Designing an antibody Fv against a TonB C-terminal domain-containing protein

The target was a TonB C-terminal domain-containing protein from Verrucomicrobiales, and the sequence used may be just one domain of it.

Target sequence: MPPPQKGYKVINHRDVQYRWIMQNRRGINELVIVANAPVNGQVLNVELPRIVSYDMVTEAIDYANANGWKPNEEAPVLRCKWLRKGFELVV

Starting antibody Fv: VH: EVKLVESGGGLVKPGGSLKLSCAASGFDIDWNFMSWVRQTADKRLEWVASINIDGDKYYSGSVKGRFTISRDIARNILYLQMSSLRSEDTAMYYCARLTITFHKYPHWGQGTLVTVSS VL: DVVVTQTPLSLPVSLGDQASISCRSSEVLDDEFELMFLEWYLQKPGQSPKLLIYKADDRAPGVPDRFSGSGSGTDFTLKISRVEAEDLGVYYCFDLSGTDFKFGGGTKLEIK

Computed backbone of the complex, before any changes:
Amino acid sequence: MPPPQKGYKVINHRDVQYRWIMQNRRGINELVIVANAPVNGQVLNVELPRIVSYDMVTEAIDYANANGWKPNEEAPVLRCKWLRKGFELVV
Amino acid sequence: EVKLVESGGGLVKPGGSLKLSCAASGFDIDWNFMSWVRQTADKRLEWVASINIDGDKYYSGSVKGRFTISRDIARNILYLQMSSLRSEDTAMYYCARLTITFHKYPHWGQGTLVTVSS
Amino acid sequence: DVVVTQTPLSLPVSLGDQASISCRSSEVLDDEFELMFLEWYLQKPGQSPKLLIYKADDRAPGVPDRFSGSGSGTDFTLKISRVEAEDLGVYYCFDLSGTDFKFGGGTKLEIK
């Protein structure tokens, strides 16, 4: 099953293509990232502050890849949060 | 070099309209949280409006419904469309990159003066 | 609606003095992200404001170490350990944590 594409923006980072969208749900500003892959891979969900830059998108990808994100395998959503000292995983 | 240059200020009567422009160079406006901030003659600073990287727009309560922030990504220009202007909108209007991340810091332009007077 | 109160409004000093400026927000700055979105700016005559401190206590690049920010919750302080002539101007705190972003009313640092 292909990843969702409607409303997503495309980003190329370290020679890999991803799709992302920013969503406000229940007052939380959330960044949703999926790899642009033929399989429906693990979704990355990032809780963000109101003020966001593009660097947060690329840094979230790097953090997730270093912390067990499986963009080419189906798995429950990986959740992380942008904090003062960097990202942390959310249980 | 990061540079922000505002233009479009001038004298306008109450109830009138004016569109401000901010030409950005040295960075991409759609990659940053871009804002308008104004300064009145008494030197008070007031945030006016912002647009986030995803295109979401935020307005101070004092301008909501009267002002519209927008951008032309291809030309790297930020806009502020002002309508139903009031005397209290008289100020120096600054274009600002208010993004604070691990790699970027705020940068402000030189400002453009808007005077609302009958 | 967030109110940001900055004191004093005017701070006359002699060069070499320590200066202290207070910023108080009517609401606790949002700690949901462990970020305190509280900034300090200096505006010299004829210039746009320039960032001194971000996240309450981090100095911006190129800002001398005589500037320090501190505080948490609703109460924040900017200190200048030894005022120099280049430090004169108007200081603003800026609270970016709420629905509306709010500046303090400003503090004019001037020679007595």
């Amino acid at each position: 099953m292909p990843p969702p594409q409607k409303g997503y923006k495309v980003i190329n980072h370290r020679d890999v293509q991803y799709r992302w969208i920013m969503q406000n749900r229940r007052g939380i500003n959330e960044l949703v990232i999926v790899a642009n892959a033929p399989v429906n891979g693990q979704v990355l969900n990032v809780e963000l502050p109101r003020i966001v830059s593009y660097d947060m998108v690329t840094e979230a990808i790097d953090y997730a890849n270093a912390n067990g994100w499986k963009p080419n395998e189906e798995a429950p959503v990986l959740r992380c949060k942008w904090l003062r000292k960097g990202f942390e995983l959310v249980v | 070099e990061v540079k922000l240059v505002e233009s479009g200020g001038g004298l306008v009567k109450p109830g009138g309209s004016l569109k401000l422009s901010c030409a950005a160079s040295g960075f991409d406006i759609d990659w940053n949280f871009m804002s308008w901030v104004r300064q009145t003659a008494d030197k008070r600073l007031e945030w006016v409006a912002s647009i986030n990287i995803d295109g979401d727009k935020y307005y101070s309560g004092s301008v909501k419904g009267r002002f519209t922030i927008s951008r032309d990504i291809a030309r790297n220009i930020l806009y502020l469309q002002m309508s139903s202007l009031r005397s209290e909108d008289t100020a120096m209007y600054y274009c600002a990159r208010l993004t604070i991340t691990f790699h970027k810091y705020p940068h402000w332009g030189q400002g453009t003066l808007v005077t609302v007077s009958s | 609606d967030v109110v940001v109160t900055q004191t004093p409004l005017s701070l006359p000093v002699s060069l070499g003095d320590q200066a202290s400026i207070s910023c108080r927000s009517s609401e606790v700055l949002d700690d949901e992200f462990e970020l305190m979105f509280l900034e300090w700016y200096l505006q010299k005559p004829g210039q746009s404001p320039k960032l001194l401190i971000y996240k309450a206590d981090d100095r911006a690049p190129g800002v001398p170490d005589r500037f320090s920010g501190s505080g948490s919750g609703t109460d924040f302080t900017l200190k200048i350990s030894r005022v120099e002539a280049e430090d004169l101007g108007v200081y603003y705190c800026f609270d970016l944590s709420g629905t509306d972003f709010k500046f303090g009313g400003g503090t004019k640092l001037e020679i007595k």

The site centred on a target loop running through Pro49, Arg50, Ile51, Val52 and Ser53 into a helix bearing Tyr54, Asp55, Met56 and Glu59. Strand residues Trp20 and Met22 formed one flank, while Ile28, Glu47 and the stretch from Lys81 to Arg84 formed another.

Binder residues carry the prefix H: for the heavy chain or L: for the light chain, and residues without a prefix belong to the target. Numbering is sequential along each chain. Nothing was measured in a lab: the structures were predicted, and each effect was judged from the computed interface.

Design 1. L:Asp57Ser, in CDR-L2, left predicted binding about the same as in the starting design. The aspartate had formed a salt bridge with target Arg84, and the serine hydrogen-bonded to that residue instead. Elsewhere, H:Thr101 gained contact with Asp55, while H:Ile53 lost its backbone hydrogen bond to Lys9 and L:Glu34 came away from Leu83. A neutral polar group seemed sufficient here, perhaps because neighbouring L:Asp58 still offered Arg84 a negative charge. The mutation was not kept.

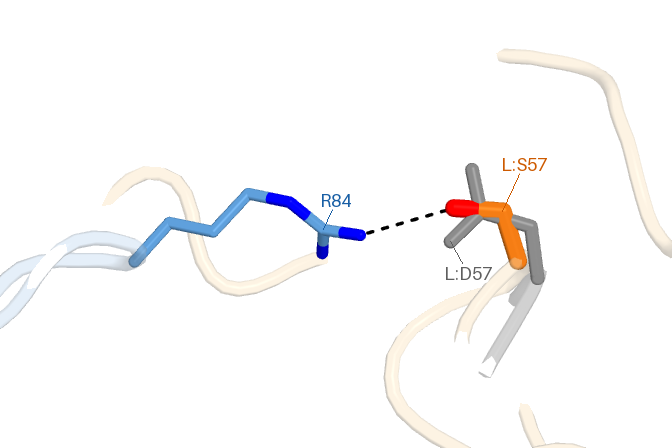
L:Asp57Ser beside target Arg84, with the old side chain in gray, the new one in orange and the target in blue. The close-ups each come from a single predicted structure, whose polar contacts are dashed; the discussion ignores those that don't recur across predictions.

Design 2. H:Gly55Val/L:Phe33Leu/L:Lys55Ser was predicted to impair binding. L:Phe33 had rested against Glu47, Leu48, Pro49 and Lys81, and both it and L:Lys55 had made backbone hydrogen bonds to Arg84. H:Gly55 had no consistent target contact. The mutant could not be placed reliably on the target, so its new contacts were unknown. Trading a broad aromatic ring for a smaller leucine may have cost packing, but the other mutations could equally have been responsible. The starting design stayed in place.

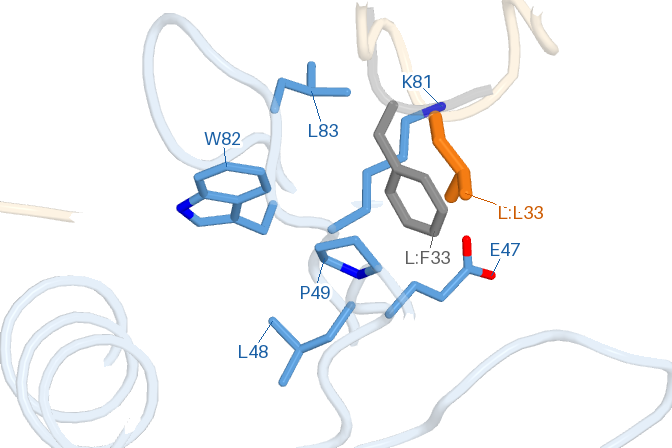
L:Phe33Leu with target Glu47, Leu48, Pro49 and Lys81 to Leu83.

Design 3. The CDR-H2 combination H:Ile53Phe/H:Asp54Ala/H:Tyr58Gln gave a poorer predicted binder. H:Ile53 had nestled among Trp20, Met22, Val52 and Ser53, with H:Asp54 against Met22 and H:Tyr58 against Arg50. No dependable bound structure emerged for the mutant. Phenylalanine may have been too bulky for the space isoleucine filled, and alanine and glutamine offered less packing surface than the residues they replaced. These possibilities could not be separated, and the set was dropped.

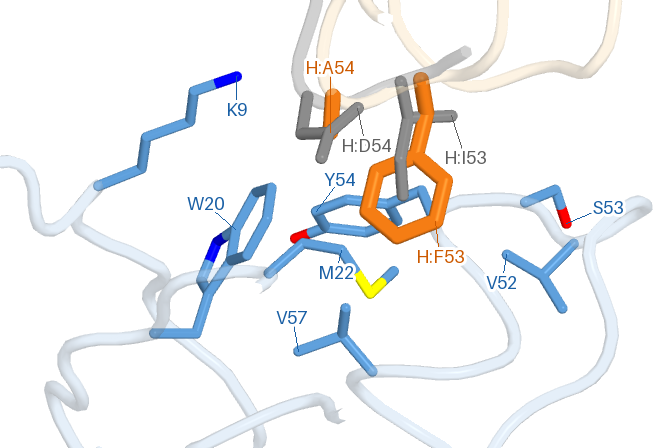
H:Ile53Phe/H:Asp54Ala among target residues including Lys9, Trp20, Met22, Val52 and Ser53.

Design 4. With H:Trp31Met/H:Phe33Tyr/H:Asn52Met, the modelled interaction got weaker. In CDR-H1, H:Trp31 had lain against Tyr54 and shared a backbone hydrogen bond with it, while H:Phe33 touched Ile51. In CDR-H2, H:Asn52 had hydrogen-bonded to the backbone of Arg50, a role for which methionine is poorly suited. The mutant's position on the target was too uncertain to show which change mattered, and none was carried forward.

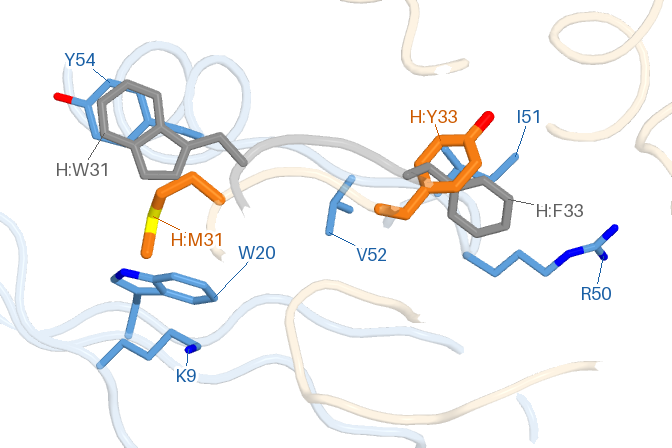
H:Trp31Met/H:Phe33Tyr with target Lys9, Trp20, Arg50, Ile51, Val52 and Tyr54.

Design 5. H:Phe102Pro, in CDR-H3, was predicted to improve binding greatly. The phenylalanine had leaned on Trp82, whereas the proline made no lasting contact with the target. The gains appeared elsewhere: H:Ile100 settled onto Pro49 and Ile51, and H:Asn52 hydrogen-bonded to the backbone of Val52. The contact of H:Thr99 with Ser53 and the salt bridge from L:Asp58 to Arg84 were lost. Proline restricts the backbone, so it probably acted indirectly, favoring a loop shape that brought H:Ile100 to the hydrophobic centre of the site. This became the best design so far.

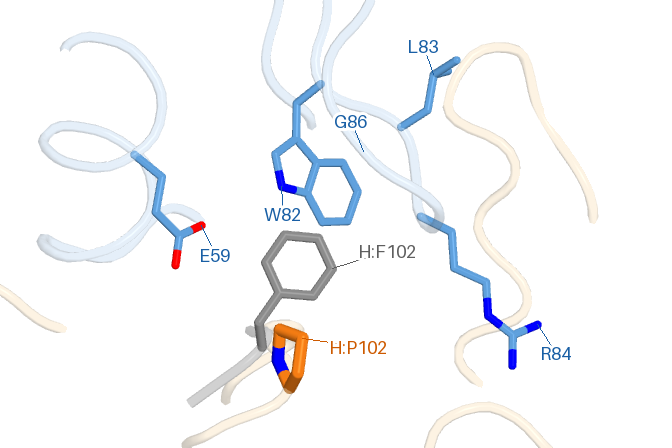
H:Phe102Pro with target Glu59, Trp82, Leu83, Arg84 and Gly86.

Design 6. Adding H:Lys104Pro in the same loop was expected to hurt binding. The lysine's salt bridge with Asp55 disappeared, and the proline only grazed Ser53 and Asp55. Among other shifts, H:Ile100 left Met56 and H:Thr101 exchanged its packing on Asp55 for Trp82. The likely cost was a looser hold on the target helix, through the missing charge, an unsuitable backbone constraint or both. The lysine was retained.

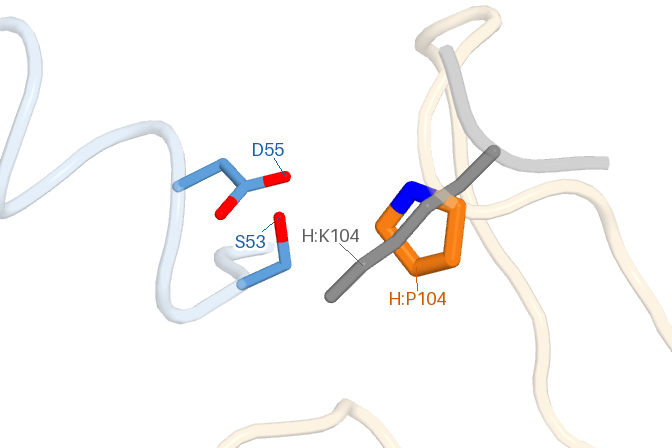
H:Lys104Pro beside target Ser53 and Asp55.

Design 7. H:Phe33Tyr/H:Thr101Arg/L:Glu32Tyr was predicted to stabilize the complex relative to design 5. H:Tyr33 kept the ring's contacts with Arg50 and Ile51 and added a hydrogen bond to Arg50. Where H:Thr101 had hydrogen-bonded to Asp55, the longer, positive arginine formed salt bridges with Asp55 and Glu59, although H:Lys104 lost its own bridge to Asp55. In CDR-L1, L:Glu32 had sat close to the like charge of Glu47. Tyrosine hydrogen-bonded to that residue and still lay against Ile28 and Lys81. Better charge matching plausibly contributed, though no mutation could be credited alone. All three entered the best design so far.

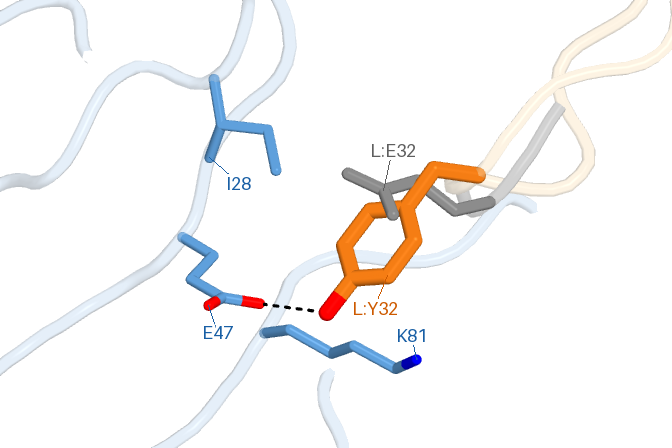
L:Glu32Tyr with target Ile28, Glu47 and Lys81.

Design 8. H:Tyr33Leu/H:Ile53Tyr/L:Phe33Leu was a far poorer predicted binder than design 7. It removed the heavy-chain ring that covered Arg50 and Ile51, along with the light-chain ring that met Ile28, Glu47 to Pro49 and Trp82. It also enlarged the residue facing Trp20 and Val52. The resulting complex was too uncertain for contacts to be read. As in designs 2 and 3, leucine at L:33 or an aromatic at H:53 accompanied a predicted loss, which was suggestive but isolated neither. The mutations were discarded.

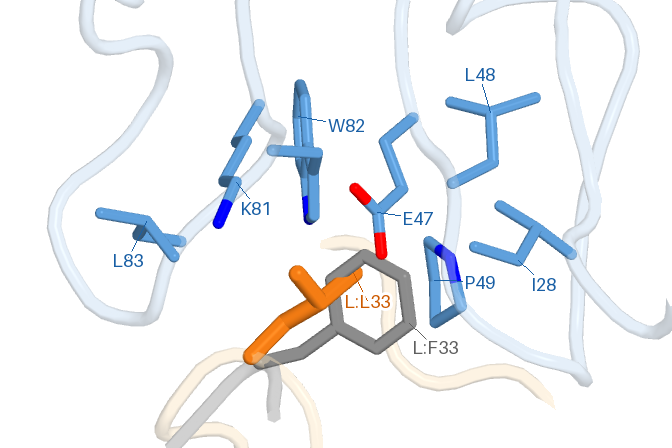
L:Phe33Leu with target Ile28, Glu47 to Pro49 and Lys81 to Leu83.

Design 9. The modelled interaction got stronger with H:Trp31Tyr/H:Asn52Ser/H:Tyr58Asp. H:Tyr31 preserved the packing and backbone hydrogen bond with Tyr54, giving up the tryptophan's contacts with Ile11 and Trp20. H:Ser52 lost the asparagine's hydrogen bond to the Arg50 backbone and only brushed the target. H:Asp58 replaced packing against Arg50 with a salt bridge, and nearby H:Asp56 also paired with that arginine. H:Leu98 reached Ile51 and H:Lys104 regained Asp55, while Arg50 lost its hydrogen bonds with H:Tyr33 and L:Thr99 and its contact with L:Phe101. An acidic patch around Arg50 may have outweighed these losses, although the mutations were only assessed together. This became the best design so far.

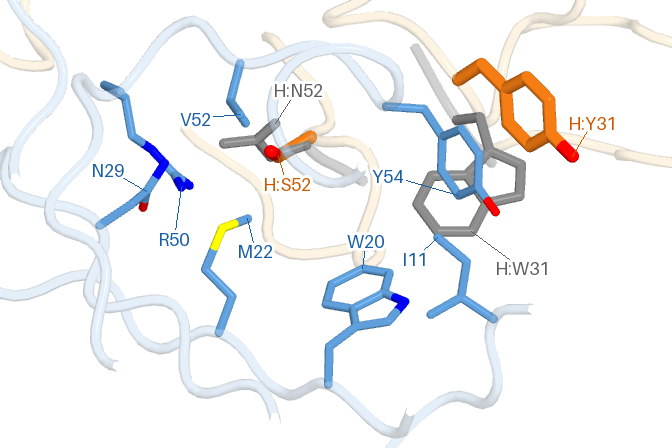
H:Trp31Tyr/H:Asn52Ser among target residues including Ile11, Trp20, Met22, Arg50, Val52 and Tyr54.

Design 10. H:Tyr31Ile/L:Tyr32Lys/L:Phe33Tyr was predicted to destabilize the complex severely. H:Ile31 kept the same contacts with Tyr54, which pointed toward the light chain as the likelier cause. L:Lys32 lost the tyrosine's hydrogen bonds with Glu47 and Lys81 and scarcely reached Ile28 and Leu83. L:Tyr33 gained hydrogen bonds to Glu47 and the Arg84 backbone, but no longer lay on Ile28, Leu48 or Pro49. H:Ile100 also left Ile51. The new polar contacts apparently did not make up for the lost hydrophobic packing, and design 9 stood.

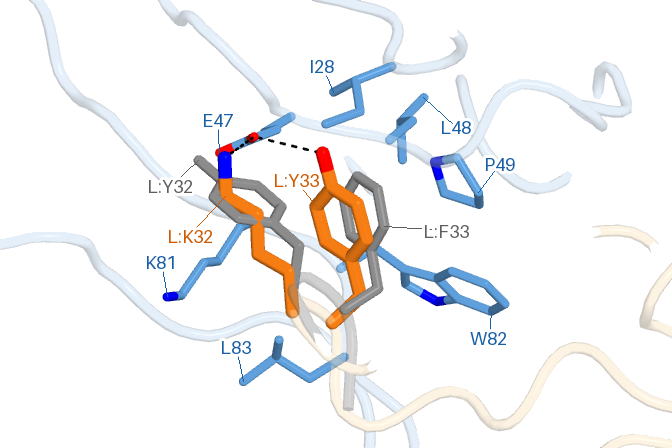
L:Tyr32Lys/L:Phe33Tyr with target Ile28, Glu47 to Pro49 and Lys81 to Leu83.

Design 11. H:Tyr31Gln/H:Tyr33Phe/L:Tyr32Glu made little difference to predicted binding. Glutamine at H:31 maintained the packing and backbone hydrogen bond with Tyr54, as tryptophan, tyrosine and isoleucine had. H:Phe33 still covered Arg50 and Ile51. L:Glu32 again placed a negative charge near Glu47, but this time also formed a salt bridge with Lys81, which may have offset the repulsion. The result cautioned against crediting the gain in design 7 to either of its tyrosines. The set was not adopted.

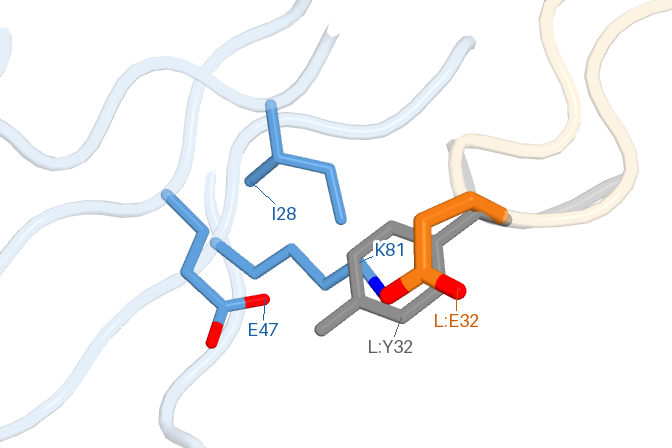
L:Tyr32Glu with target Ile28, Glu47 and Lys81.

Design 12. H:Tyr33Phe alone left the modelled interaction essentially unchanged. Either ring lay against Arg50 and Ile51, and the tyrosine's hydrogen bond to Arg50 had already gone in design 9. The hydroxyl therefore appeared dispensable in this setting. Tyrosine stayed in the best design so far.

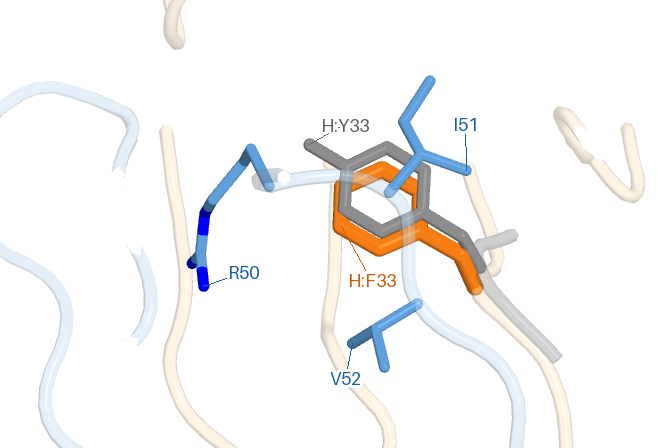
H:Tyr33Phe beside target Arg50, Ile51 and Val52.

Design 13. H:Leu98Val, in CDR-H3, was expected neither to help nor to hurt binding. The shorter valine still reached Ile51, and L:Phe33 picked up a contact with Trp82. Either branched hydrophobic side chain seemed adequate against this nonpolar part of the target, and leucine was retained.

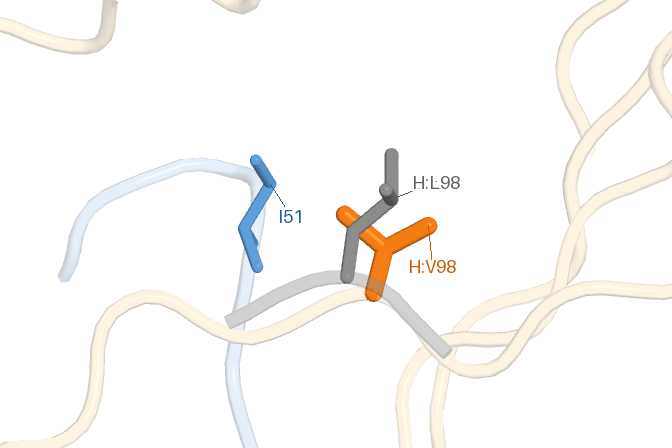
H:Leu98Val beside target Ile51.

Design 14. H:Asp28Asn/H:Lys57Thr/H:His103Gly, spread across the heavy-chain CDRs, gave a predicted binder comparable to design 9. Neither residue at H:28 engaged the target consistently, and both at H:57 merely skimmed Arg50. Glycine at H:103 gave up a marginal contact with Asp55, while H:Pro102 came to rest on Trp82. The mutated positions probably lay too far toward the rim to matter much, and the changes were not kept.

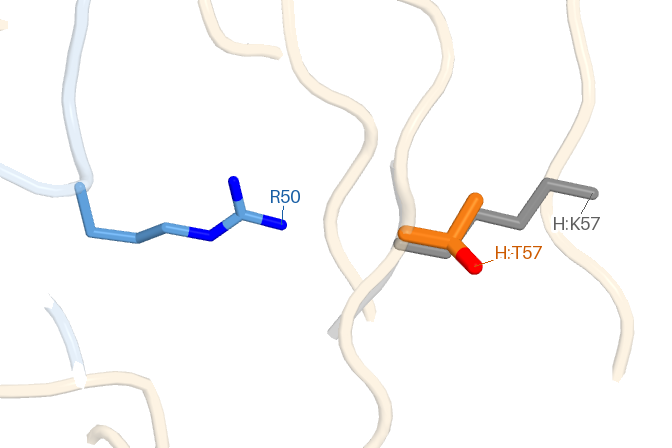
H:Lys57Thr beside target Arg50.

Design 15. H:Tyr33Asp was predicted to impair binding sharply. The aspartate touched Ile51 and Val52 and hydrogen-bonded to the Val52 backbone, but it neither lay against Arg50 nor formed a salt bridge with it. The bridges from H:Asp56 to Arg50 and from L:Asp58 to Arg84 disappeared, as did the contact of H:Leu98 with Ile51. H:Ile53 gained a backbone hydrogen bond to Lys9, but framework residue H:Arg71 came near that lysine's like charge. Since phenylalanine had been tolerated, the position appeared to need a ring's nonpolar bulk, with a small charged group ill suited beside Ile51. The mutation was rejected.

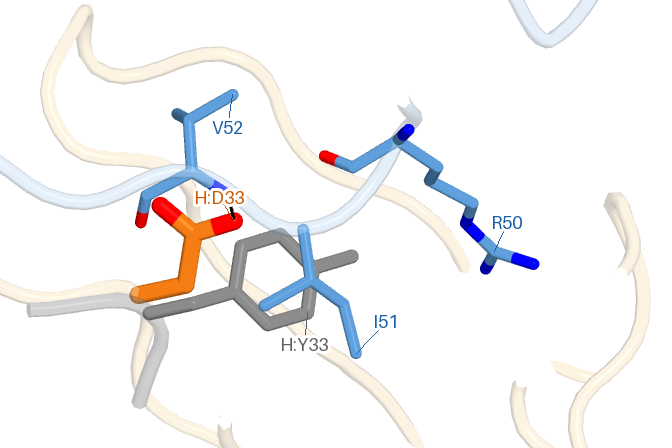
H:Tyr33Asp beside target Arg50, Ile51 and Val52.

Design 9 was the best overall, a far better predicted binder than the start, with a confidently modelled interface. It carried H:Trp31Tyr/H:Phe33Tyr/H:Asn52Ser/H:Tyr58Asp/H:Thr101Arg/H:Phe102Pro/L:Glu32Tyr.

Final antibody Fv: VH: EVKLVESGGGLVKPGGSLKLSCAASGFDIDYNYMSWVRQTADKRLEWVASISIDGDKDYSGSVKGRFTISRDIARNILYLQMSSLRSEDTAMYYCARLTIRPHKYPHWGQGTLVTVSS VL: DVVVTQTPLSLPVSLGDQASISCRSSEVLDDYFELMFLEWYLQKPGQSPKLLIYKADDRAPGVPDRFSGSGSGTDFTLKISRVEAEDLGVYYCFDLSGTDFKFGGGTKLEIK

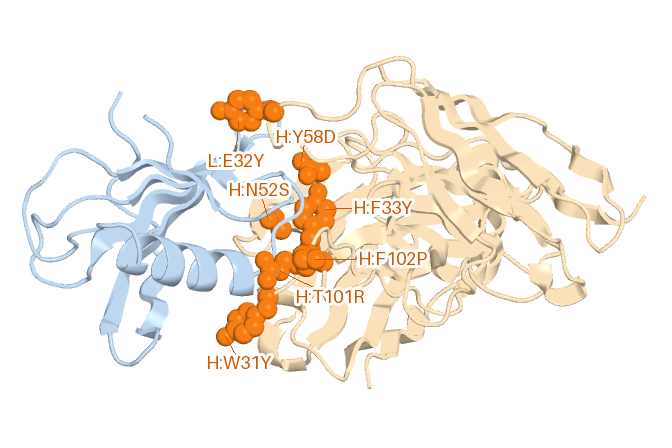
The whole final complex, with the target in pale blue, the binder in pale orange and side chains that differ from the start as orange spheres.

The predictions favored a hydrophobic centre over target Pro49 and Ile51, made from tyrosine or phenylalanine at H:33, leucine or valine at H:98, isoleucine at H:100 and phenylalanine at L:33. Proline at H:102 gave the clearest predicted gain from a single mutation, probably by shaping CDR-H3. On the flanks, H:Ile53 covered Trp20 and Met22, and L:Tyr32 lay against Ile28, Glu47 and Lys81. H:31 held Tyr54 partly through its backbone and accepted varied side chains.

Around that centre, the predictions favored complementary charges: aspartates at H:56 and H:58 for Arg50, H:Arg101 and H:Lys104 for the acidic helix, and aspartates in CDR-L2 for Arg84, with serine tolerated at L:57. They disfavored aspartate at H:33 and proline at H:104. Leucine or tyrosine at L:33, lysine at L:32 and aromatics at H:53 also looked worth avoiding, though these were seen only alongside other mutations.